Q: What surface of the target does the binder cover?

A: A stretch of helices and neighbouring loops, mixing nonpolar and charged side chains, on a phosphoglycolate phosphatase from Oscillospiraceae. Every structure and binding outcome here is computed, not measured.

Q: The target sequence is: MIKLMIFDLDGTLIDSIHDLAAATNWVLKRHGYPTHPTDAYHYFVGDGVLMLIARALPEEARTPEIIAQLKTEQVAYYHEHMQDNTKPFHGISEVLLELQNRGYSLAVVTNKPNEQAQQLVKDFFPKINFIQVFGNRDGIPHKPDPTCVNMVIEQSGFTKDETLYIGDSDVDMLVANNAKVKGIGVLWGYRTKEELQKAGAYAIVDKVEDLLRIAQNNH

The starting binder, an 86-residue minibinder, is: MSKARRLFRKLRRGEMSPLEFMELMLSLLERRNRGNGDERAKEFIRFMRRFVKHVRQSSDEEREEHEDVLREFARDLYSALLRRSQ

Here is the predicted structure of the unmutated complex.
Amino acid sequence: MIKLMIFDLDGTLIDSIHDLAAATNWVLKRHGYPTHPTDAYHYFVGDGVLMLIARALPEEARTPEIIAQLKTEQVAYYHEHMQDNTKPFHGISEVLLELQNRGYSLAVVTNKPNEQAQQLVKDFFPKINFIQVFGNRDGIPHKPDPTCVNMVIEQSGFTKDETLYIGDSDVDMLVANNAKVKGIGVLWGYRTKEELQKAGAYAIVDKVEDLLRIAQNNH
Amino acid sequence: MSKARRLFRKLRRGEMSPLEFMELMLSLLERRNRGNGDERAKEFIRFMRRFVKHVRQSSDEEREEHEDVLREFARDLYSALLRRSQ
Repeated sequence: MIKLMIFDLDGTLIDSIHDLAAATNWVLKRHGYPTHPTDAYHYFVGDGVLMLIARALPEEARTPEIIAQLKTEQVAYYHEHMQDNTKPFHGISEVLLELQNRGYSLAVVTNKPNEQAQQLVKDFFPKINFIQVFGNRDGIPHKPDPTCVNMVIEQSGFTKDETLYIGDSDVDMLVANNAKVKGIGVLWGYRTKEELQKAGAYAIVDKVEDLLRIAQNNH
Repeated sequence: MSKARRLFRKLRRGEMSPLEFMELMLSLLERRNRGNGDERAKEFIRFMRRFVKHVRQSSDEEREEHEDVLREFARDLYSALLRRSQ
């Protein structure tokens, strides 16, 4: 019986692609690099901000120095602009509240920088008492390394068999498998059904309301 | 995989440089993924090969200055090796 549901943030709970693209394109343009259409960022996001910057850069510019500089500037810009267009996916707030009212423990584990993740969750989901919100922090390996997921499970006192991990990209299915929990792929986010299947999704859902069904039916 | 885990412990203890670790992990990952077509794995390998090339061409001072970036990508390579294809 499921007791704990751990969620990714970008592409799962919040529709953040426009603000991520705008901030990254801003820093690219500032440094004279080509920008990208917003839809390209679906393939750049999910593996942390350093990888987002690296993927957005031309191949010849992907040096540690350039990546570090652009990451610092992108993060500063994004901090001031991360809510310009970002909103919860339609129906997510209502589903999270219903899950909480049914007694499920809820958590967030994201490769998004921790300060950004904490602020966005606080602002968009003020009625949800997440037992933990973990973004990326220095010295802590990010997904698909299972460290943060394992920490949430240990803190909760629940078992891996009582836990679902929910996300929209291959890194989410990989972290679930690495943590030995069931990974639920969602189709309303940034990546395709095929990518989620290849990454080892236990189940895939296409409507936000299906999270209620999956929570009740899994064991 | 026991070799990769031993090497990762050395990296965490500072007994192996991030560049040396990344070169070894990339070689292992390339060998595992030869010839068969997970396009996401192929793309990641192409990216990491080129990134490691840039790092190899940099000075020791540049590597030390950006060691945090190198260590993050080294962990990404290690995590990719932990993943199993079906």

How do they meet?

A: Through the binder's third and fourth helices. Each design mutates the best design so far, so mutated residues are the binder's and the partners they touch are the target's.

Q: One design changes phenylalanine 73 to glutamine, aspartate 76 to glutamate and arginine 83 to valine, all in the fourth helix. Phe73 lies against target Leu50, Met51 and Ile67, Asp76 hydrogen-bonds to His142, and Arg83 touches Leu174. Does this sacrifice predicted binding strength?

A: Yes, a great deal, and no reliable bound arrangement emerges. A polar glutamine may suit that greasy patch poorly, but any of the three could be responsible.

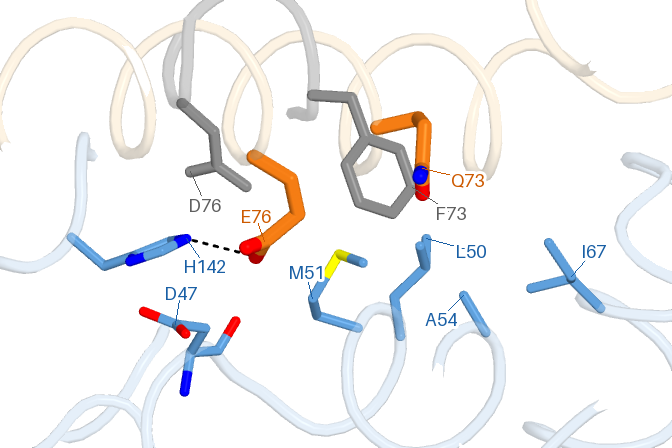
Aspartate 76 to glutamate and phenylalanine 73 to glutamine near target Leu50, Met51 and His142, with old side chains gray, new ones orange and target residues blue. Throughout, dashed lines are the polar contacts of just the one model drawn; the text counts only contacts that most of the models share.

Q: Leu70, in the same helix, rests on target Pro64. What's the predicted effect of leucine 70 to isoleucine?

A: Positive, and the mutation is kept. Isoleucine touches the same proline; its branching may fit better, though the contacts show no difference.

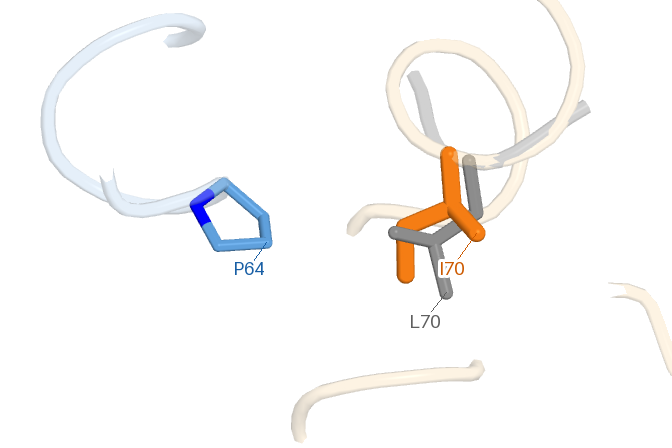
Leucine 70 to isoleucine beside target Pro64.

Q: Take histidine 54 to glycine, histidine 66 to tyrosine and valine 69 to threonine. His54, in the third helix, touches target Arg62 and Thr63; His66 touches Pro64 and Glu65; Val69 touches Leu50 and Ala68. How does this design compare with the best so far?

A: It is predicted to bind more weakly. Tyr66 adds Ala68 and Thr69 keeps valine's partners, but Gly54 only grazes Pro64. Glycine removes packing and tends to destabilize helices, while threonine brings a hydroxyl to a nonpolar spot; either could hurt.

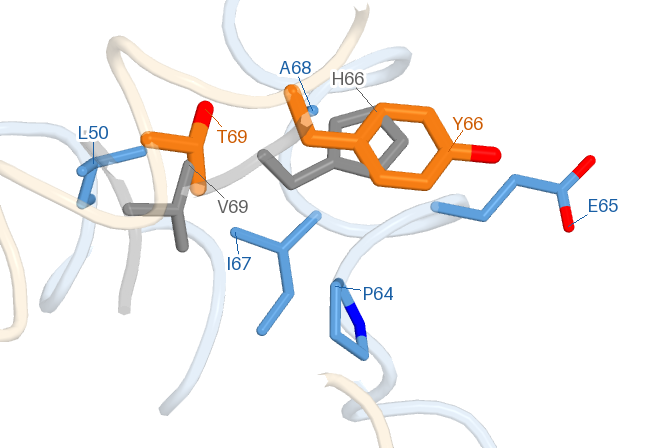
Valine 69 to threonine and histidine 66 to tyrosine near target Leu50, Pro64, Glu65 and Ala68.

Q: Phe47, in the third helix, sits against target Met51, Ala54 and Arg62. Does phenylalanine 47 to glutamine make the binder less effective?

A: Yes, far less effective in the prediction. Glutamine touches Arg55 and Arg62 but leaves Met51 and Ala54, suggesting this site wants a nonpolar side chain.

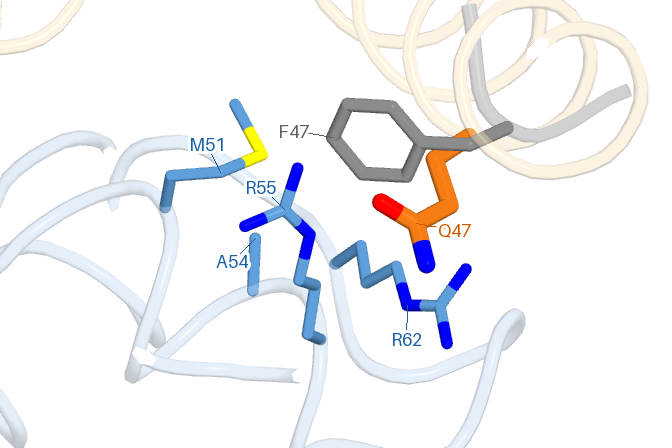
Phenylalanine 47 to glutamine among target Met51, Ala54, Arg55 and Arg62.

Q: Is histidine 66 to tyrosine alone, where histidine meets target Pro64 and Glu65, an upgrade?

A: No, it's a predicted sideways move and isn't kept. The ring also reaches Ala68, to no evident benefit. The earlier loss in the design containing it therefore probably comes from position 54 or 69.

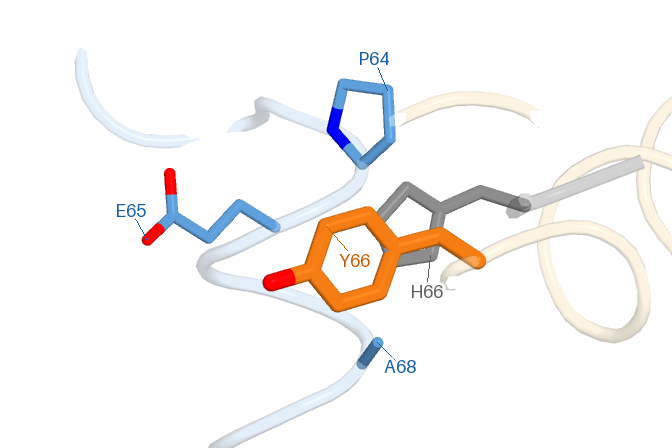
Histidine 66 to tyrosine beside target Pro64, Glu65 and Ala68.

Q: Does phenylalanine 47 to isoleucine, replacing the ring on target Met51, Ala54 and Arg62, sacrifice strength?

A: No, predicted strength improves, and this becomes the best design so far. Ile47 retains only Arg62, while binder Phe73 now reaches target Ala54. A smaller side chain that stays nonpolar may let its neighbours settle closer.

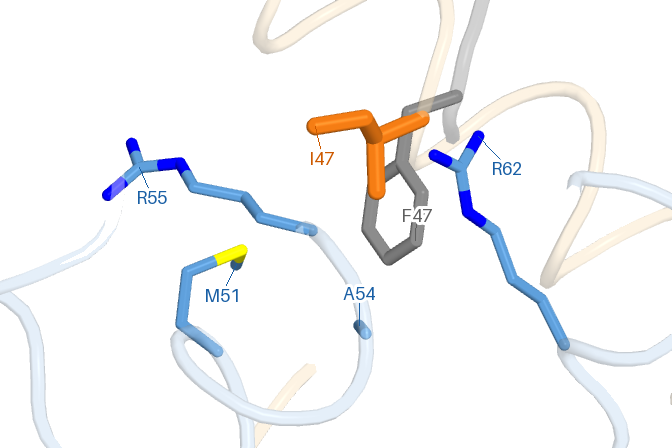
Phenylalanine 47 to isoleucine among target Met51, Ala54, Arg55 and Arg62.

Q: Consider arginine 40 to lysine, valine 69 to threonine and arginine 83 to alanine. Arg40, in the third helix, lies near the like charges of target Arg55 and Arg191; Val69 touches Leu50, Ile67 and Ala68; Arg83 touches Leu174. What's the predicted effect?

A: Strongly negative. Lys40 gains salt bridges to Asp47 and Asp170, Thr69 loses Ile67, and Ala83 shifts to Pro144. New salt bridges don't guarantee improvement. Threonine 69 recurs in a weaker design, making it a suspect, but it is never tested alone.

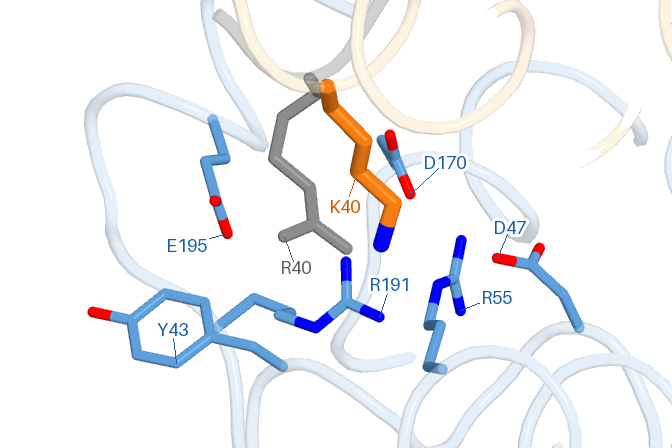
Arginine 40 to lysine near target Asp47, Arg55, Asp170 and Arg191.

Q: His54 now hydrogen-bonds to target Glu59's backbone and touches Glu60, Arg62 and Thr63. Phe73 covers Leu50, Met51, Ala54 and Ile67, and Asp76 bonds to His142. Describe binding with histidine 54 to glutamate, phenylalanine 73 to tryptophan and aspartate 76 to glutamine.

A: It is modelled as much weaker than the best so far. Trp73 keeps the same partners, but Glu54 loses the backbone bond and Gln76 trades His142 for Asp47's backbone. Those lost bonds, tryptophan's bulk or an acid near the target's glutamates could each contribute.

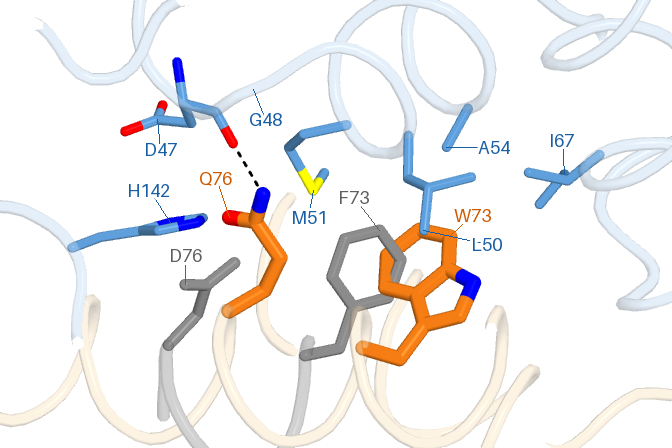
Phenylalanine 73 to tryptophan and aspartate 76 to glutamine near target Asp47, Leu50, Met51 and His142.

Q: Ile47 touches target Arg62, His54 lines the stretch from Glu59 to Thr63, and Arg83 touches Leu174. Do isoleucine 47 to tyrosine, histidine 54 to tyrosine and arginine 83 to isoleucine make the binder less effective?

A: Yes, far less by prediction, with no dependable placement on the target. Two large rings might crowd the third helix's contact face, but there are no contacts to confirm that.

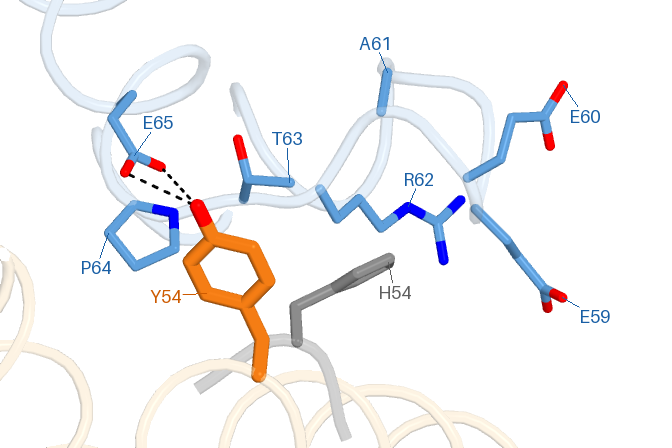
Histidine 54 to tyrosine beside target Glu59, Glu60, Arg62 and Thr63.

Q: What about arginine 46 to glutamine, arginine 50 to aspartate and phenylalanine 73 to methionine? Arg46 has no lasting partner, Arg50 forms a salt bridge with target Glu59, and Phe73 covers the patch around Leu50. Is this an upgrade?

A: Yes, a predicted upgrade, and all three carry forward. Gln46 stays free, Asp50 pairs with Arg62 despite nearby Glu59, and Met73 touches only Leu50. Binder Glu43 also pairs with target Arg55. Shedding positive charge may suit this arginine-bearing surface, though no single mutation can be credited.

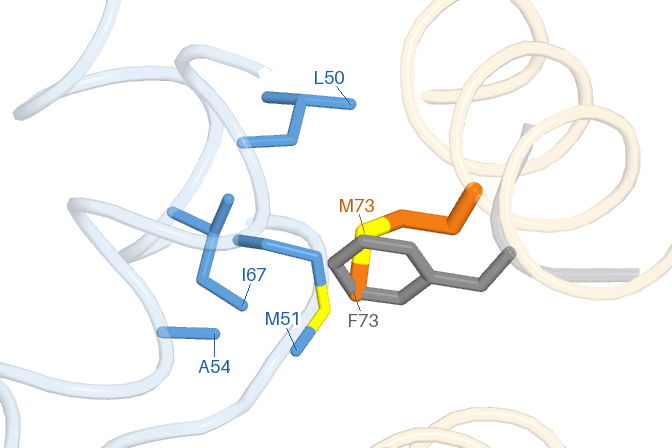
Phenylalanine 73 to methionine near target Leu50, Met51, Ala54 and Ile67.

Q: Ile47 now touches target Met51, Ala54, Arg55 and Arg62; Phe51, one turn along, touches Thr63, Pro64 and Ile67; Asp76 bonds to His142. Do isoleucine 47 to leucine, phenylalanine 51 to tyrosine and aspartate 76 to asparagine sacrifice strength?

A: Yes, predicted strength falls. Leu47 keeps its partners and Asn76 keeps the bond while adding Met51, but Tyr51 loses Thr63, and binder Glu43 parts from target Arg55. Even conservative mutations may unsettle the fit.

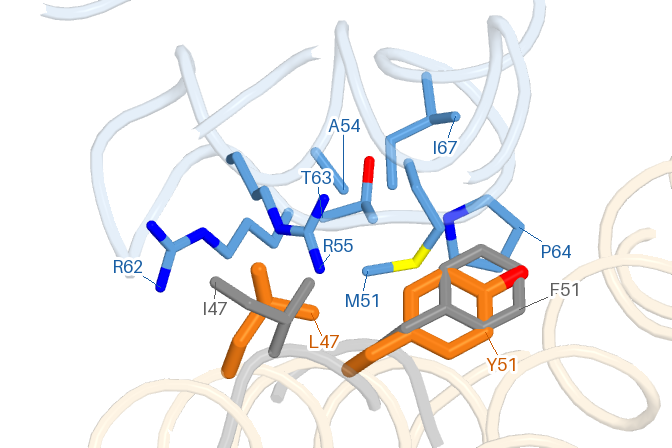
Isoleucine 47 to leucine and phenylalanine 51 to tyrosine near target Met51, Arg55, Thr63 and Pro64.

Q: Take serine 58 to methionine, histidine 66 to tyrosine and leucine 82 to lysine. Ser58, in a loop, has no regular partner; His66 touches target Pro64 and Glu65; Leu82, late in the fourth helix, touches Asp145 and bonds through its backbone to Asn178. What's the predicted effect?

A: Positive, and all three are kept. Met58 reaches Pro64, Tyr66 keeps histidine's partners, and Lys82 adds Pro144 and Pro146. Since tyrosine alone was neutral, the gain plausibly comes from the other two covering prolines, perhaps helped by lysine's charge near Asp145.

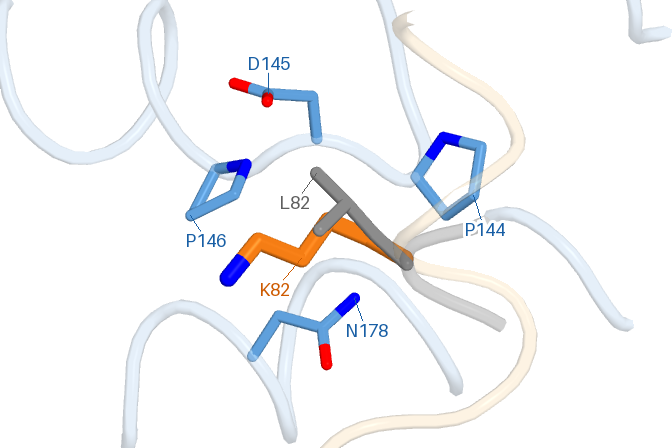
Leucine 82 to lysine beside target Pro144, Asp145, Pro146 and Asn178.

Q: Arg75, in the fourth helix, hydrogen-bonds to target Asn136 and the backbones of Arg137 and Ile140, and leans on Pro141. How does arginine 75 to glutamate compare?

A: It is predicted to bind about as well as the best design so far, which stands. Glutamate makes just a backbone bond to Gly139, so arginine's network seems dispensable, perhaps because water can satisfy the same groups.

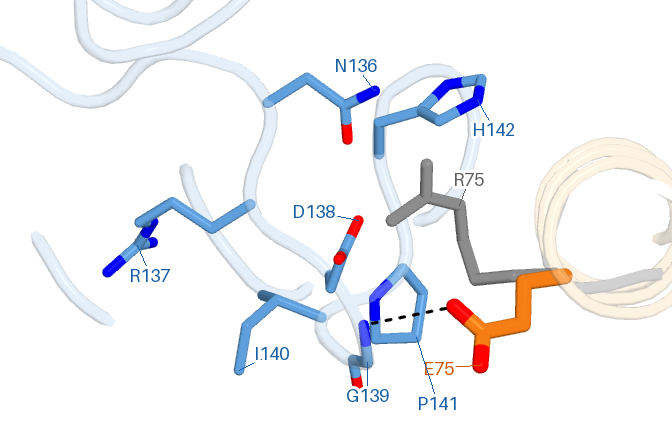
Arginine 75 to glutamate along the target loop from Asn136 to His142.

Q: Met73 touches target Leu50, Arg75 holds that loop, and Ala80 brushes Pro144. Do methionine 73 to leucine, arginine 75 to glutamine and alanine 80 to valine make the binder less effective?

A: Yes, less effective as modelled. Leu73 adds Met51, while Gln75 and Val80 have no stable partners. Because glutamate is tolerated at 75, losing arginine is an unlikely sole cause; leucine's shape or valine's modest helix preference may matter.

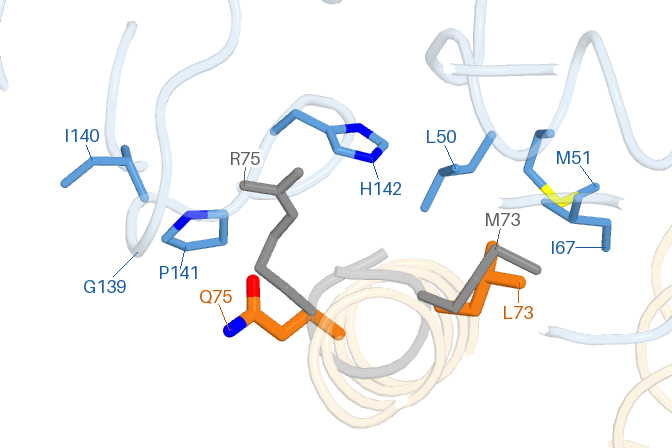
Arginine 75 to glutamine and methionine 73 to leucine near target Leu50, Met51, Ile140 and Pro141.

Q: Arg83 now forms salt bridges with target Asp47 and Asp170. Is arginine 83 to threonine an upgrade?

A: No, the prediction is a sideways move, so arginine stays. Threonine rests on Pro144 and Leu174, which may offset the lost bridges.

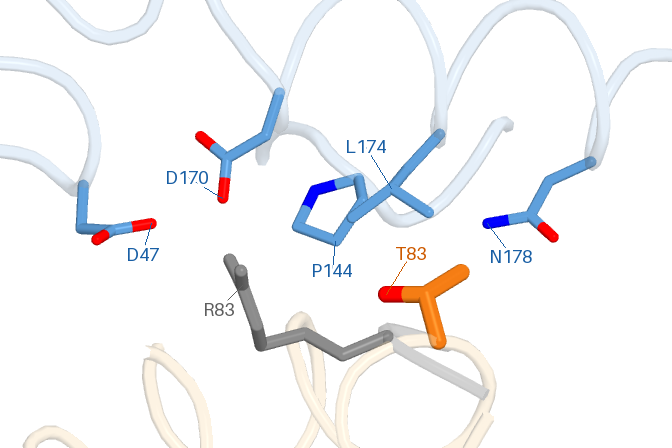
Arginine 83 to threonine near target Asp47, Pro144, Asp170 and Leu174.

Q: Arg12, in the first helix, bonds to target Gly139's backbone; Glu72 touches Leu50 and pairs with Lys71; Met73 touches Leu50. Do arginine 12 to glutamate, glutamate 72 to aspartate and methionine 73 to glutamate sacrifice strength?

A: Yes, the predicted loss is large. Glu12 loses its bond, the shorter Asp72 keeps Leu50 but misses Lys71, and Glu73 only skims Leu50 and Met51. A charge facing that nonpolar patch is a likely cost, though not isolated.

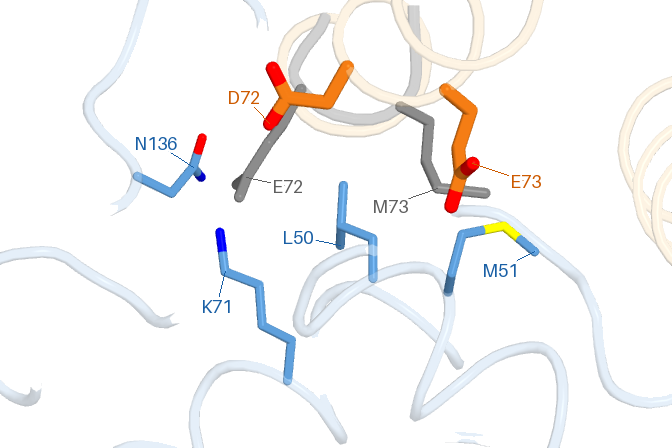
Glutamate 72 to aspartate and methionine 73 to glutamate near target Leu50, Met51 and Lys71.

Q: Val55, in the third helix, rests on target Pro64. What's the predicted effect of valine 55 to leucine?

A: Neutral, so valine stays. Leucine makes only glancing contact, perhaps tolerated because other binder residues surround that proline.

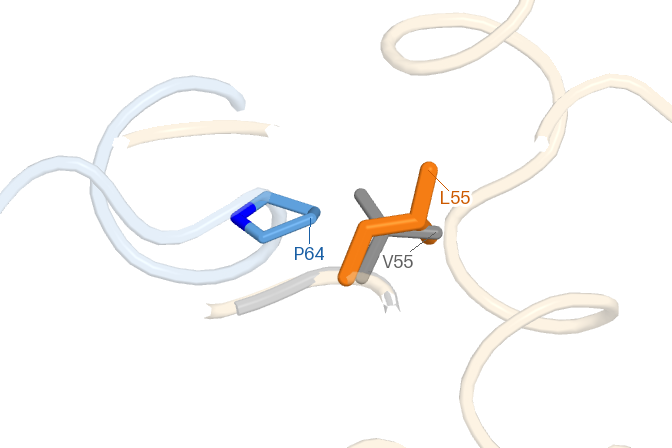
Valine 55 to leucine beside target Pro64.

Q: How does arginine 83 to tyrosine, replacing the partner of target Asp47 and Asp170, compare with the best so far?

A: Predicted binding is about the same, and it isn't kept. The ring lies against Pro144, Asp145, Pro146 and Asn178. As with threonine, packing appears able to substitute for charge pairing.

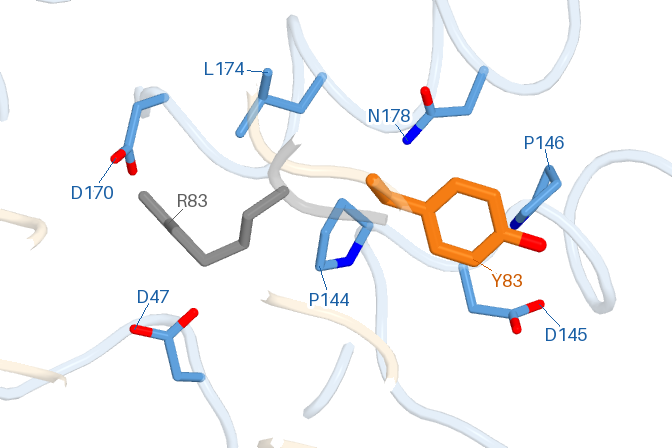
Arginine 83 to tyrosine near target Asp47, Pro144, Pro146, Asp170 and Asn178.

Q: Which design is best overall?

A: The one carrying Gln46, Ile47, Asp50, Met58, Tyr66, Ile70, Met73 and Lys82. It is predicted to bind far better than the start, with a confidently modelled interface.

Its sequence is: MSKARRLFRKLRRGEMSPLEFMELMLSLLERRNRGNGDERAKEFIQIMRDFVKHVRQMSDEEREEYEDVIREMARDLYSALKRRSQ

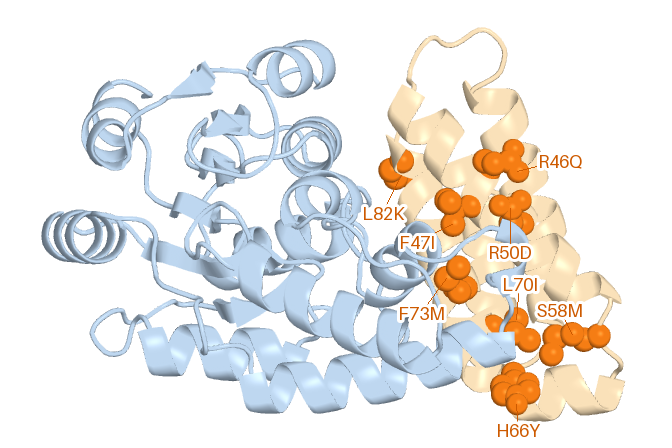
The final complex, with the target pale blue, the binder pale orange and side chains that differ from the start as orange spheres.

Q: What does this target want from a binder?

A: The predictions favor well-fitted nonpolar side chains over the target's Leu50, Met51, Ala54, Pro64 and Ile67. The clearest evidence is for isoleucine at binder positions 47 and 70, each an improvement alone. Phe51, Met58, Val69 and Met73 complete that cover.

Around it, the favored design pairs binder Glu43 and Asp50 with target Arg55 and Arg62, hydrogen-bonds His54 to Glu59's backbone and Asp76 to His142, and lays Lys82 along Pro144 to Pro146. Binder positions 55, 66, 75 and 83 each tolerate substitution.

Avoid glutamine at 47. With less certainty, since they appear only in combinations, avoid polar residues at 69 and 73 and replacements for His54 or Asp76. The predictions favor the right shape and chemistry at each site over simply adding contacts.